A lone tryptophan, set in a helix beside a proline-rich loop, marked the binding site on the target, a bacterial AlpA family phage regulatory protein. All structures and changes in binding described here were predicted, not measured.

Target sequence: MLSNVLRPKYAIKMLGISRAKFFDMQNPNSPRFEPTFPKRIRLGANSVGYLEHEIMEWLKSRQEA

Starting antibody Fv: VH: QVQLVQSGAEVKKPGSSVKVSCKASGYTFKSHSIHWVRQAPGQGLEWMGIILLRKGTAYYNQRFKGRVTITADESTSTAYMELSSLRSEDTAVYYCARGGRYYLYFDYWGQGTLVTVSS VL: DIVMTQTPLSLSVTPGQPASISCRSSQSLVHFNGLILLHWYLQKPGQSPQLLIYKNSNRASGVPDRFSGSGSGTDFTLKISRVEAEDVGVYYCMQDLQLPLTFGQGTKLEIK

Modelled complex:
């Protein structure tokens, strides 16, 4: 498998942020919008996830150079 | 080596549209983003928008209120910026610039394209 | 929108002397991961802008070590320890914490 799929709960835990902030940063209408944040993957009608390697790459790219 | 080469200068009448091209070379085009920034004569820099090639999405400065459209053709490694309903205050040099996959600052700039809007 | 304010808007410097340019933001530029999302560009006469400093204090490739960036929160400074003739141009700070990306007004540096 190229990457694990993380449910929002685990992505939030990995990022160390609040649930509210996690969704706010994905909202294009928010001043805290993160346009480069990894795309949400639809897993079913009421289910979404994220590729773990993309979350890790995004987090690493925002770390101090 | 990374290069961004833009189309040539244009003279336009008010109310018309302009489309400026930006051909990228020296890197994997889809791995980065392309921004558009303009500079009116004797003035500072104004960000217009970005296309995130990996995500296939574009975002715009609301100051342009839907007059700007940013697109890309991956087969030719070329980004485009179209500005519609031109006014005299749109006279400026228009730059494309390369941003990162996950960061938004620009590391390489095109040479600029002068667009003159006059009646 | 995050407003970026540069001071001074212009300065004249004797070659070999230091120069300092201030940039202030209307809100903190510290990302929740601790990075400072403030960058500096130089536009030399007749040229496109070029990246000078990224993430507050990192010099871009090919930028001499006489250039340094510092600051925190909302107050940032670009320093040139010893100005040379090739440093002439307009310096811009920029933030990429939020869309739209915004620049300071620019600081024109000239040689006396």
């Amino acid at each position: 498998m190229l990457s694990n799929v993380l449910r929002p709960k685990y992505a939030i835990k990995m990022l160390g942020i609040s649930r509210a902030k996690f969704f706010d940063m994905q909202n294009p209408n928010s001043p805290r919008f993160e346009p480069t944040f990894p795309k949400r993957i639809r897993l079913g009608a009421n289910s979404v996830g994220y590729l773990e390697h993309e979350i890790m790459e995004w987090l690493k790219s925002r770390q101090e150079a | 080596q990374v290069q961004l080469v833009q189309s040539g200068a244009e003279v336009k009448k008010p109310g018309s549209s302009v489309k400026v091209s930006c051909k990228a070379s020296g890197y994997t085009f889809k791995s980065h983003s392309i921004h558009w920034v303009r500079q009116a004569p004797g003035q500072g820099l104004e960000w217009m928008g970005i296309i995130l090639l990996r995500k296939g999405t574009a975002y715009y400065n609301q100051r342009f209120k839907g007059r700007v459209t940013i697109t890309a053709d991956e087969s030719t490694s070329t980004a485009y910026m179209e500005l519609s309903s031109l006014r005299s205050e749109d006279t400026a040099v228009y730059y494309c610039a390369r941003g990162g996959r996950y960061y938004l600052y620009f590391d390489y700039w095109g040479q600029g394209t002068l667009v003159t809007v006059s009646s | 929108d995050i407003v970026m304010t540069q001071t001074p808007l212009s300065l004249s410097v004797t070659p070999g002397q230091p120069a300092s340019i201030s940039c202030r933001s209307s809100q903190s530029l510290v990302h929740f991961n601790g990075l400072i999302l403030l960058h500096w560009y130089l536009q030399k006469p007749g040229q496109s802008p070029q990246l000078l400093i990224y993430k507050n204090s990192n010099r871009a490739s090919g930028v001499p070590d006489r250039f340094s960036g510092s600051g925190s929160g909302t107050d940032f400074t670009l320093k040139i320890s010893r100005v040379e003739a090739e440093d002439v141009g307009v310096y811009y700070c920029m933030q990429d914490l939020q869309l739209p990306l915004t620049f300071g007004q620019g600081t024109k540096l000239e040689i006396k």

Binder residues are labeled VH or VL and numbered sequentially along each chain; unlabeled residues are the target's. The parent was the best design preceding each step.

## Step 1

VH L104W + VL N33Q was modeled and appeared to impair binding. In the parent, VH L104 lay against P35 and T36, and VL N33 hydrogen-bonded to the R62 backbone. The variant could not be placed reliably; either larger side chain may have crowded the interface.

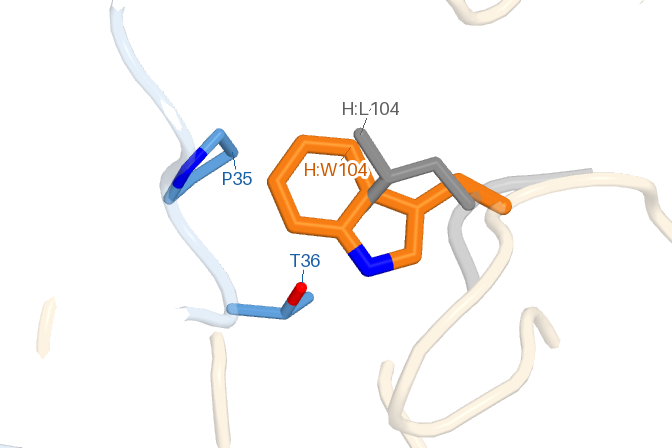
VH L104W overlaid on the parent's pose, with the old side chain gray, the new orange, and target P35 and T36 blue. Dashes in these pictures mark polar contacts in a single prediction; only those that persist from model to model count as bonds in the text.

## Step 2

In the model, VH R101K + VH Y103A left binding about the same. Lysine preserved the CDR-H3 salt bridge to E57, and the deleted ring had only grazed T36 and R62, so little was apparently lost. The parent was retained.

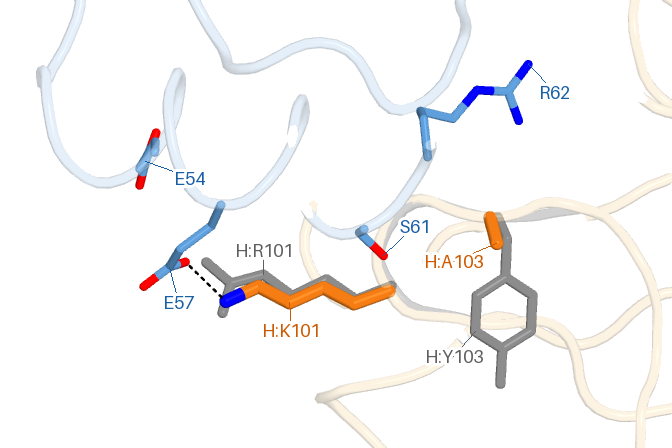
VH R101K + VH Y103A with target E54, E57, S61 and R62.

## Step 3

With VH Y102S + VL L37Q, predicted affinity roughly matched that of the parent, which was kept. Serine gave up tyrosine's E57 contacts but retained the main-chain hydrogen bonds to T36 and R62, and new bonds to S61 and the R62 backbone perhaps compensated. VL position 37 remained peripheral.

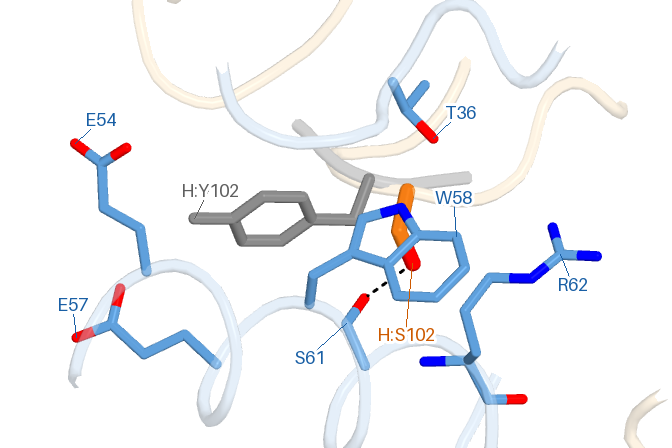
VH Y102S with target T36, E57, W58, S61 and R62.

## Step 4

Modeling VH Y59V + VH L104G indicated greatly impaired binding, and no dependable pose emerged. VH Y59 in CDR-H2 had covered F33 and P35, while VH L104 met P35 and T36. Shrinking both probably removed nonpolar support for this target loop.

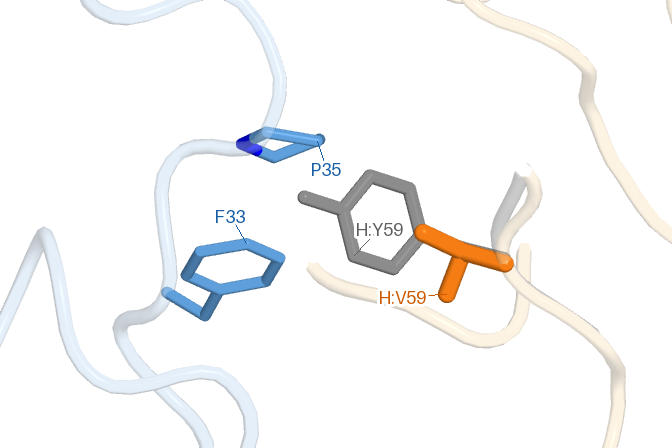
VH Y59V overlaid on the parent's pose, with target F33 and P35.

## Step 5

VH K55F + VL L35E left modeled binding no better or worse and was not adopted. Phenylalanine rested against T36 and K39 but could not donate lysine's hydrogen bonds to the P35 and F37 backbone. VL E35 added a bond to the Q63 backbone, possibly offsetting that loss.

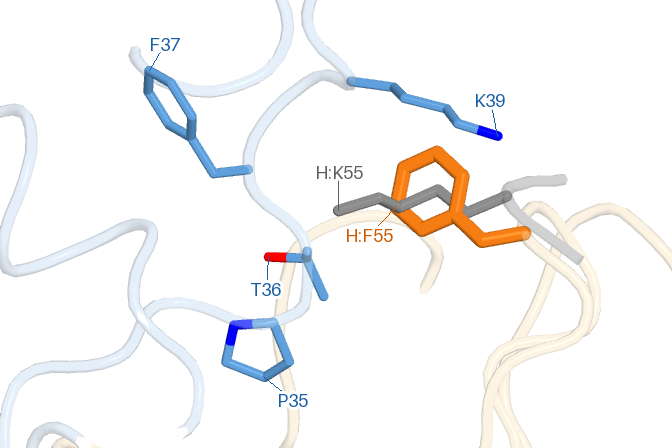
VH K55F with target P35, T36, F37 and K39.

## Step 6

For VH K55W + VL K55I, computed affinity was level with the parent's. Tryptophan leaned on P38 and K39 without lysine's hydrogen bonds, and isoleucine in CDR-L2 lost a bond to the S61 backbone. Neither lysine seemed essential, though both were retained.

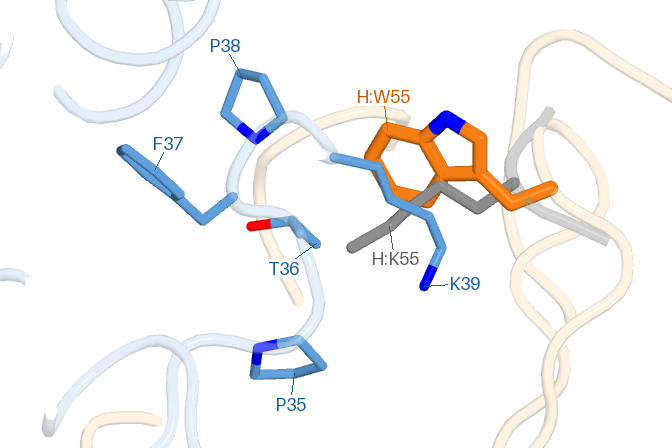
VH K55W with target P35, F37, P38 and K39.

## Step 7

VH Y59V + VH L104N, when modeled, appeared to impair binding severely. No trustworthy pose replaced the parent's packing around F33, P35 and T36. Asparagine resembled glycine in outcome, but both variants carried VH Y59V, so the two positions could not be separated.

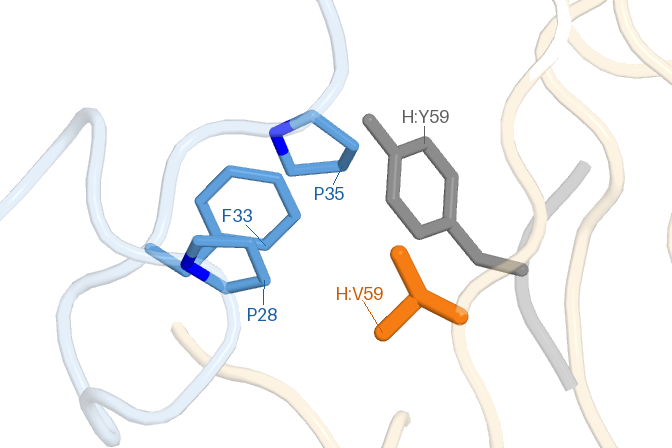
VH Y59V with target P28, F33 and P35.

## Step 8

In the model, VH K55V + VL Q98Y left binding essentially unchanged, and the parent stood. Valine made no lasting contact. In CDR-L3, tyrosine exchanged glutamine's hydrogen bond to the P31 backbone for one to K21 and lay against P31 and R32, perhaps balancing the lost lysine contacts.

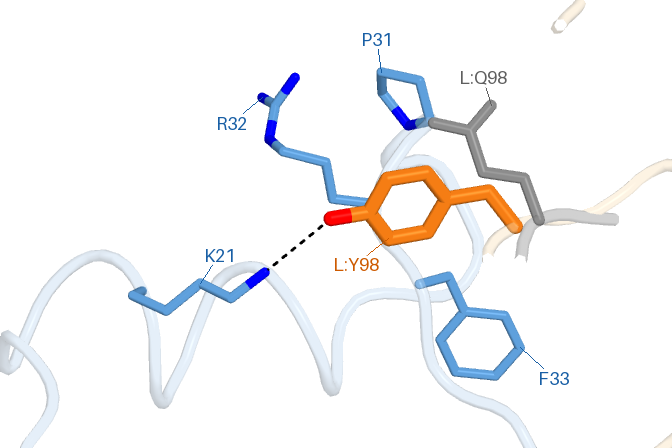
VL Q98Y with target K21, P31, R32 and F33.

## Step 9

With VL F32S + VL N33G, predicted affinity increased, and the variant became the parent. CDR-L1 lost its aromatic contact with I17, K21 and W58 and its hydrogen bond to the R62 backbone, which did not explain the gain. Elsewhere, VH Y59 reached P28, VH R101 formed a salt bridge with E54, and VL H31 met R62. A smaller, more flexible loop may have let the Fv settle differently.

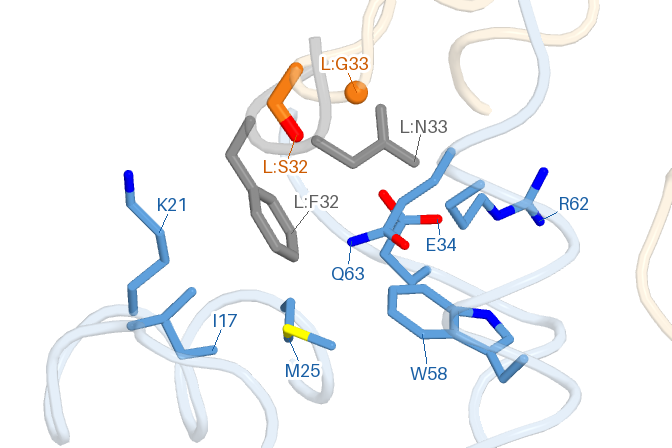
VL F32S + VL N33G with target I17, K21, W58 and R62.

## Step 10

VH Y102R + VH Y103S was modeled and appeared to enhance binding, so both substitutions were carried forward. Like tyrosine, arginine lay along E57 and W58, but its positive charge also allowed salt bridges to E54 and E57, a plausible source of the gain. VH S103 stayed marginal. VL S32 and VL G33 gained hydrogen bonds to Q63, while VH R101 released E54.

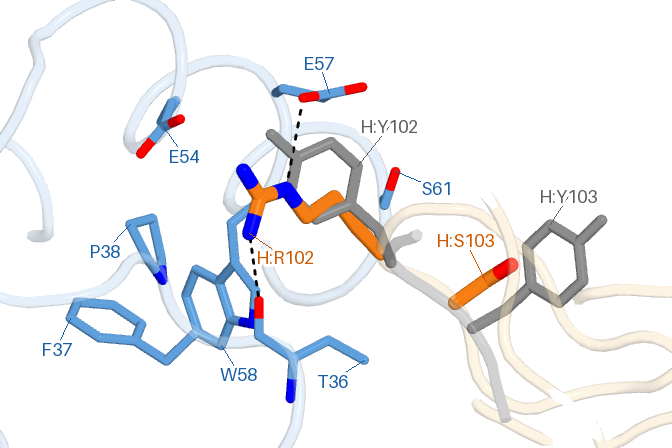
VH Y102R + VH Y103S with target T36, E54, E57 and W58.

## Step 11

VL G34Q + VL K55H left the modeled Fv worse at binding. The backbone hydrogen bonds from VL G33 and VL G34 to Q63 disappeared, and histidine did not reproduce lysine's bond to S61. Glycine may have permitted a loop shape that glutamine disfavored.

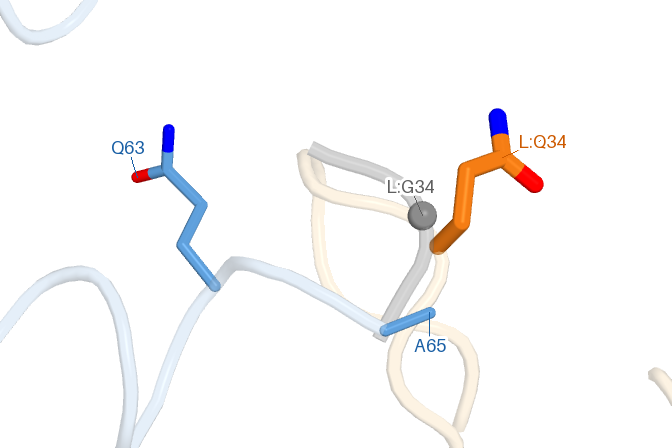
VL G34Q with target Q63 and A65.

## Step 12

For VH Y59I + VL G33K, computed affinity fell far below the parent's, and the pose was uncertain. The tyrosine had covered F33 and P35, and the glycine had paired with the Q63 and A65 backbone. Disrupting either could have accounted for the drop.

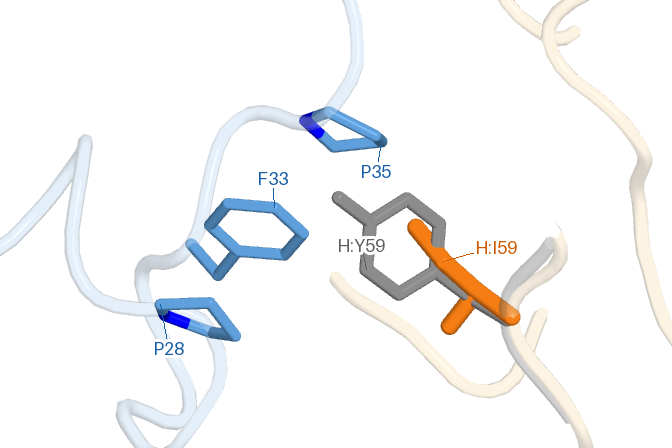
VH Y59I overlaid on the parent's pose, with target P28, F33 and P35.

## Step 13

Modeling VH R102Y + VL H31Y indicated impaired binding. The restored VH tyrosine hydrogen-bonded to E57 but lacked arginine's salt bridges. VL Y31 kept histidine's bond to E34, yet neighboring CDR-L1 residues lost theirs to Q63 and A65. Both losses may have contributed.

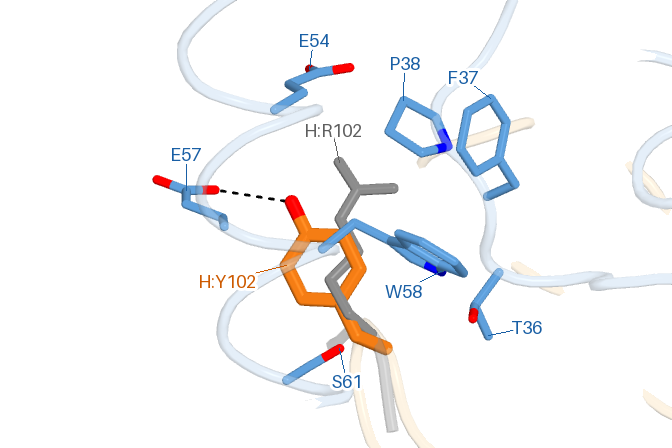
VH R102Y with target T36, E54, E57, W58 and S61.

## Step 14

In the model, VL H31N + VL Q98Y left the Fv much worse at binding. Asparagine lost histidine's bond to E34 and its packing against R62 and Q63, and adjacent bonds to Q63 and A65 vanished. VL Y98 kept contact with P31 and added R32. Its tolerance in step 8 pointed to VL H31N as the likelier cause.

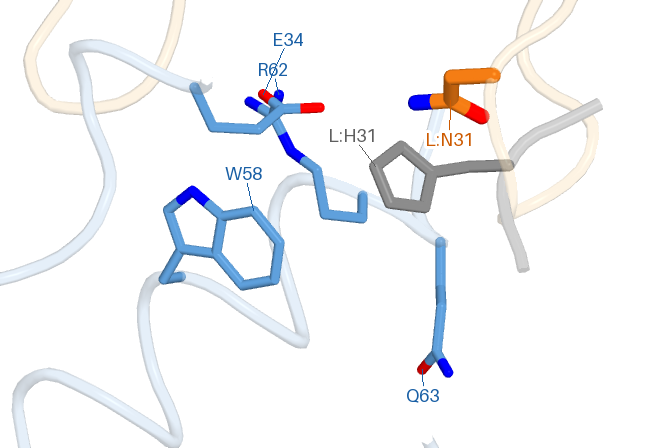
VL H31N with target E34, W58, R62 and Q63.

## Step 15

With VH K55L + VH Y59N, predicted affinity decreased sharply, and no reliable complex was obtained. Both original residues had held the loop around P35. Because an earlier parent had accepted nonpolar residues at VH position 55, loss of the tyrosine ring was the more probable explanation.

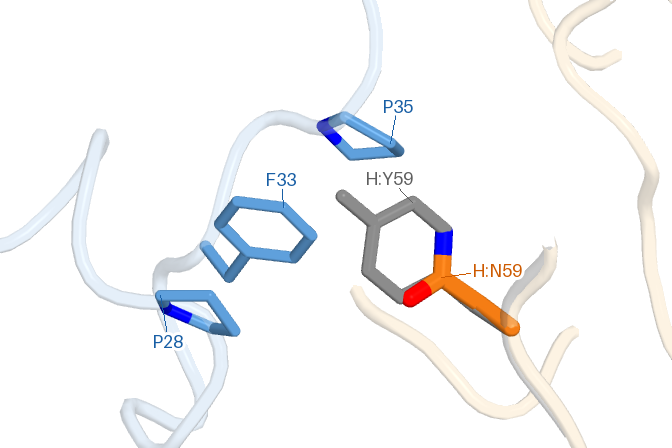
VH Y59N overlaid on the parent's pose, with target P28, F33 and P35.

## Step 16

VH L52P + VH R54N was modeled, appeared to enhance binding, and was adopted. Proline contacted T36 where leucine had met P35, and VH I50 took up contact with P35. Asparagine surrendered a salt bridge to E54 and only brushed K39. Proline may have stiffened CDR-H2 favorably, although the contacts alone did not explain the gain.

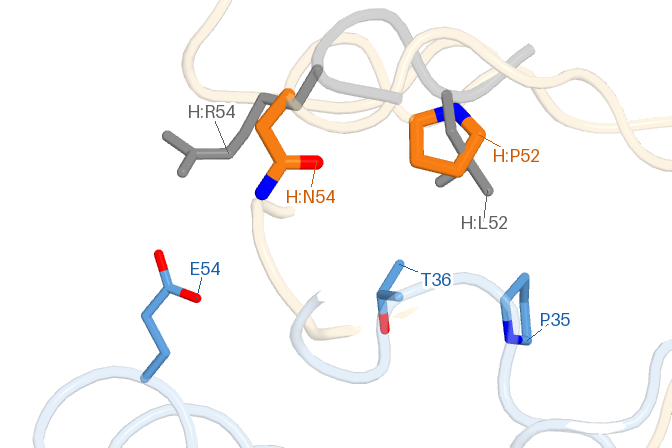
VH L52P + VH R54N with target P35, T36 and E54.

## The resulting design

The best design combined VH L52P + VH R54N + VH Y102R + VH Y103S + VL F32S + VL N33G. It had a confidently modeled interface and was predicted to bind far better than the starting Fv.

Final sequence: VH: QVQLVQSGAEVKKPGSSVKVSCKASGYTFKSHSIHWVRQAPGQGLEWMGIIPLNKGTAYYNQRFKGRVTITADESTSTAYMELSSLRSEDTAVYYCARGGRRSLYFDYWGQGTLVTVSS VL: DIVMTQTPLSLSVTPGQPASISCRSSQSLVHSGGLILLHWYLQKPGQSPQLLIYKNSNRASGVPDRFSGSGSGTDFTLKISRVEAEDVGVYYCMQDLQLPLTFGQGTKLEIK

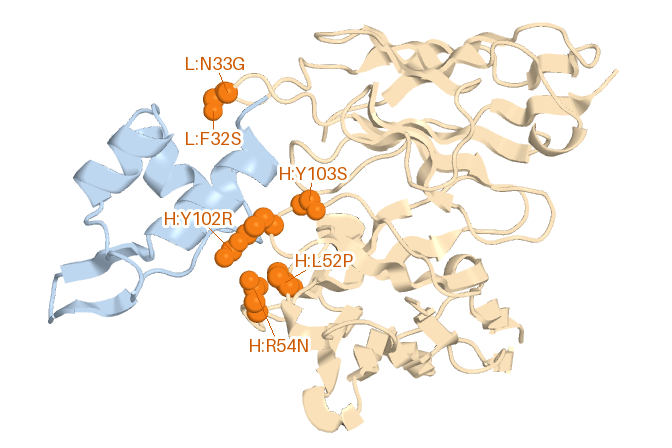
The final complex, with the target pale blue, the binder pale orange, and side chains differing from the start as orange spheres.

Since substitutions came in pairs, preferences at single positions remained inferences. The predictions favored an aromatic ring at VH 59 and leucine at VH 104 against the P35 loop, with proline at VH 52 beside T36. They favored positive charge at VH 101 and VH 102 facing the acidic helix, particularly an arginine at VH 102 spanning E54, E57 and W58. In CDR-L1, they favored histidine at VL 31 bonded to E34, a small polar residue at VL 32, and glycines at VL 33 and VL 34 pairing with the target's C-terminal backbone.

VH 55 tolerated varied side chains. The changes to avoid, according to the predictions, were replacing VH Y59, VH L104 or VL H31, and putting long side chains on the CDR-L1 glycines.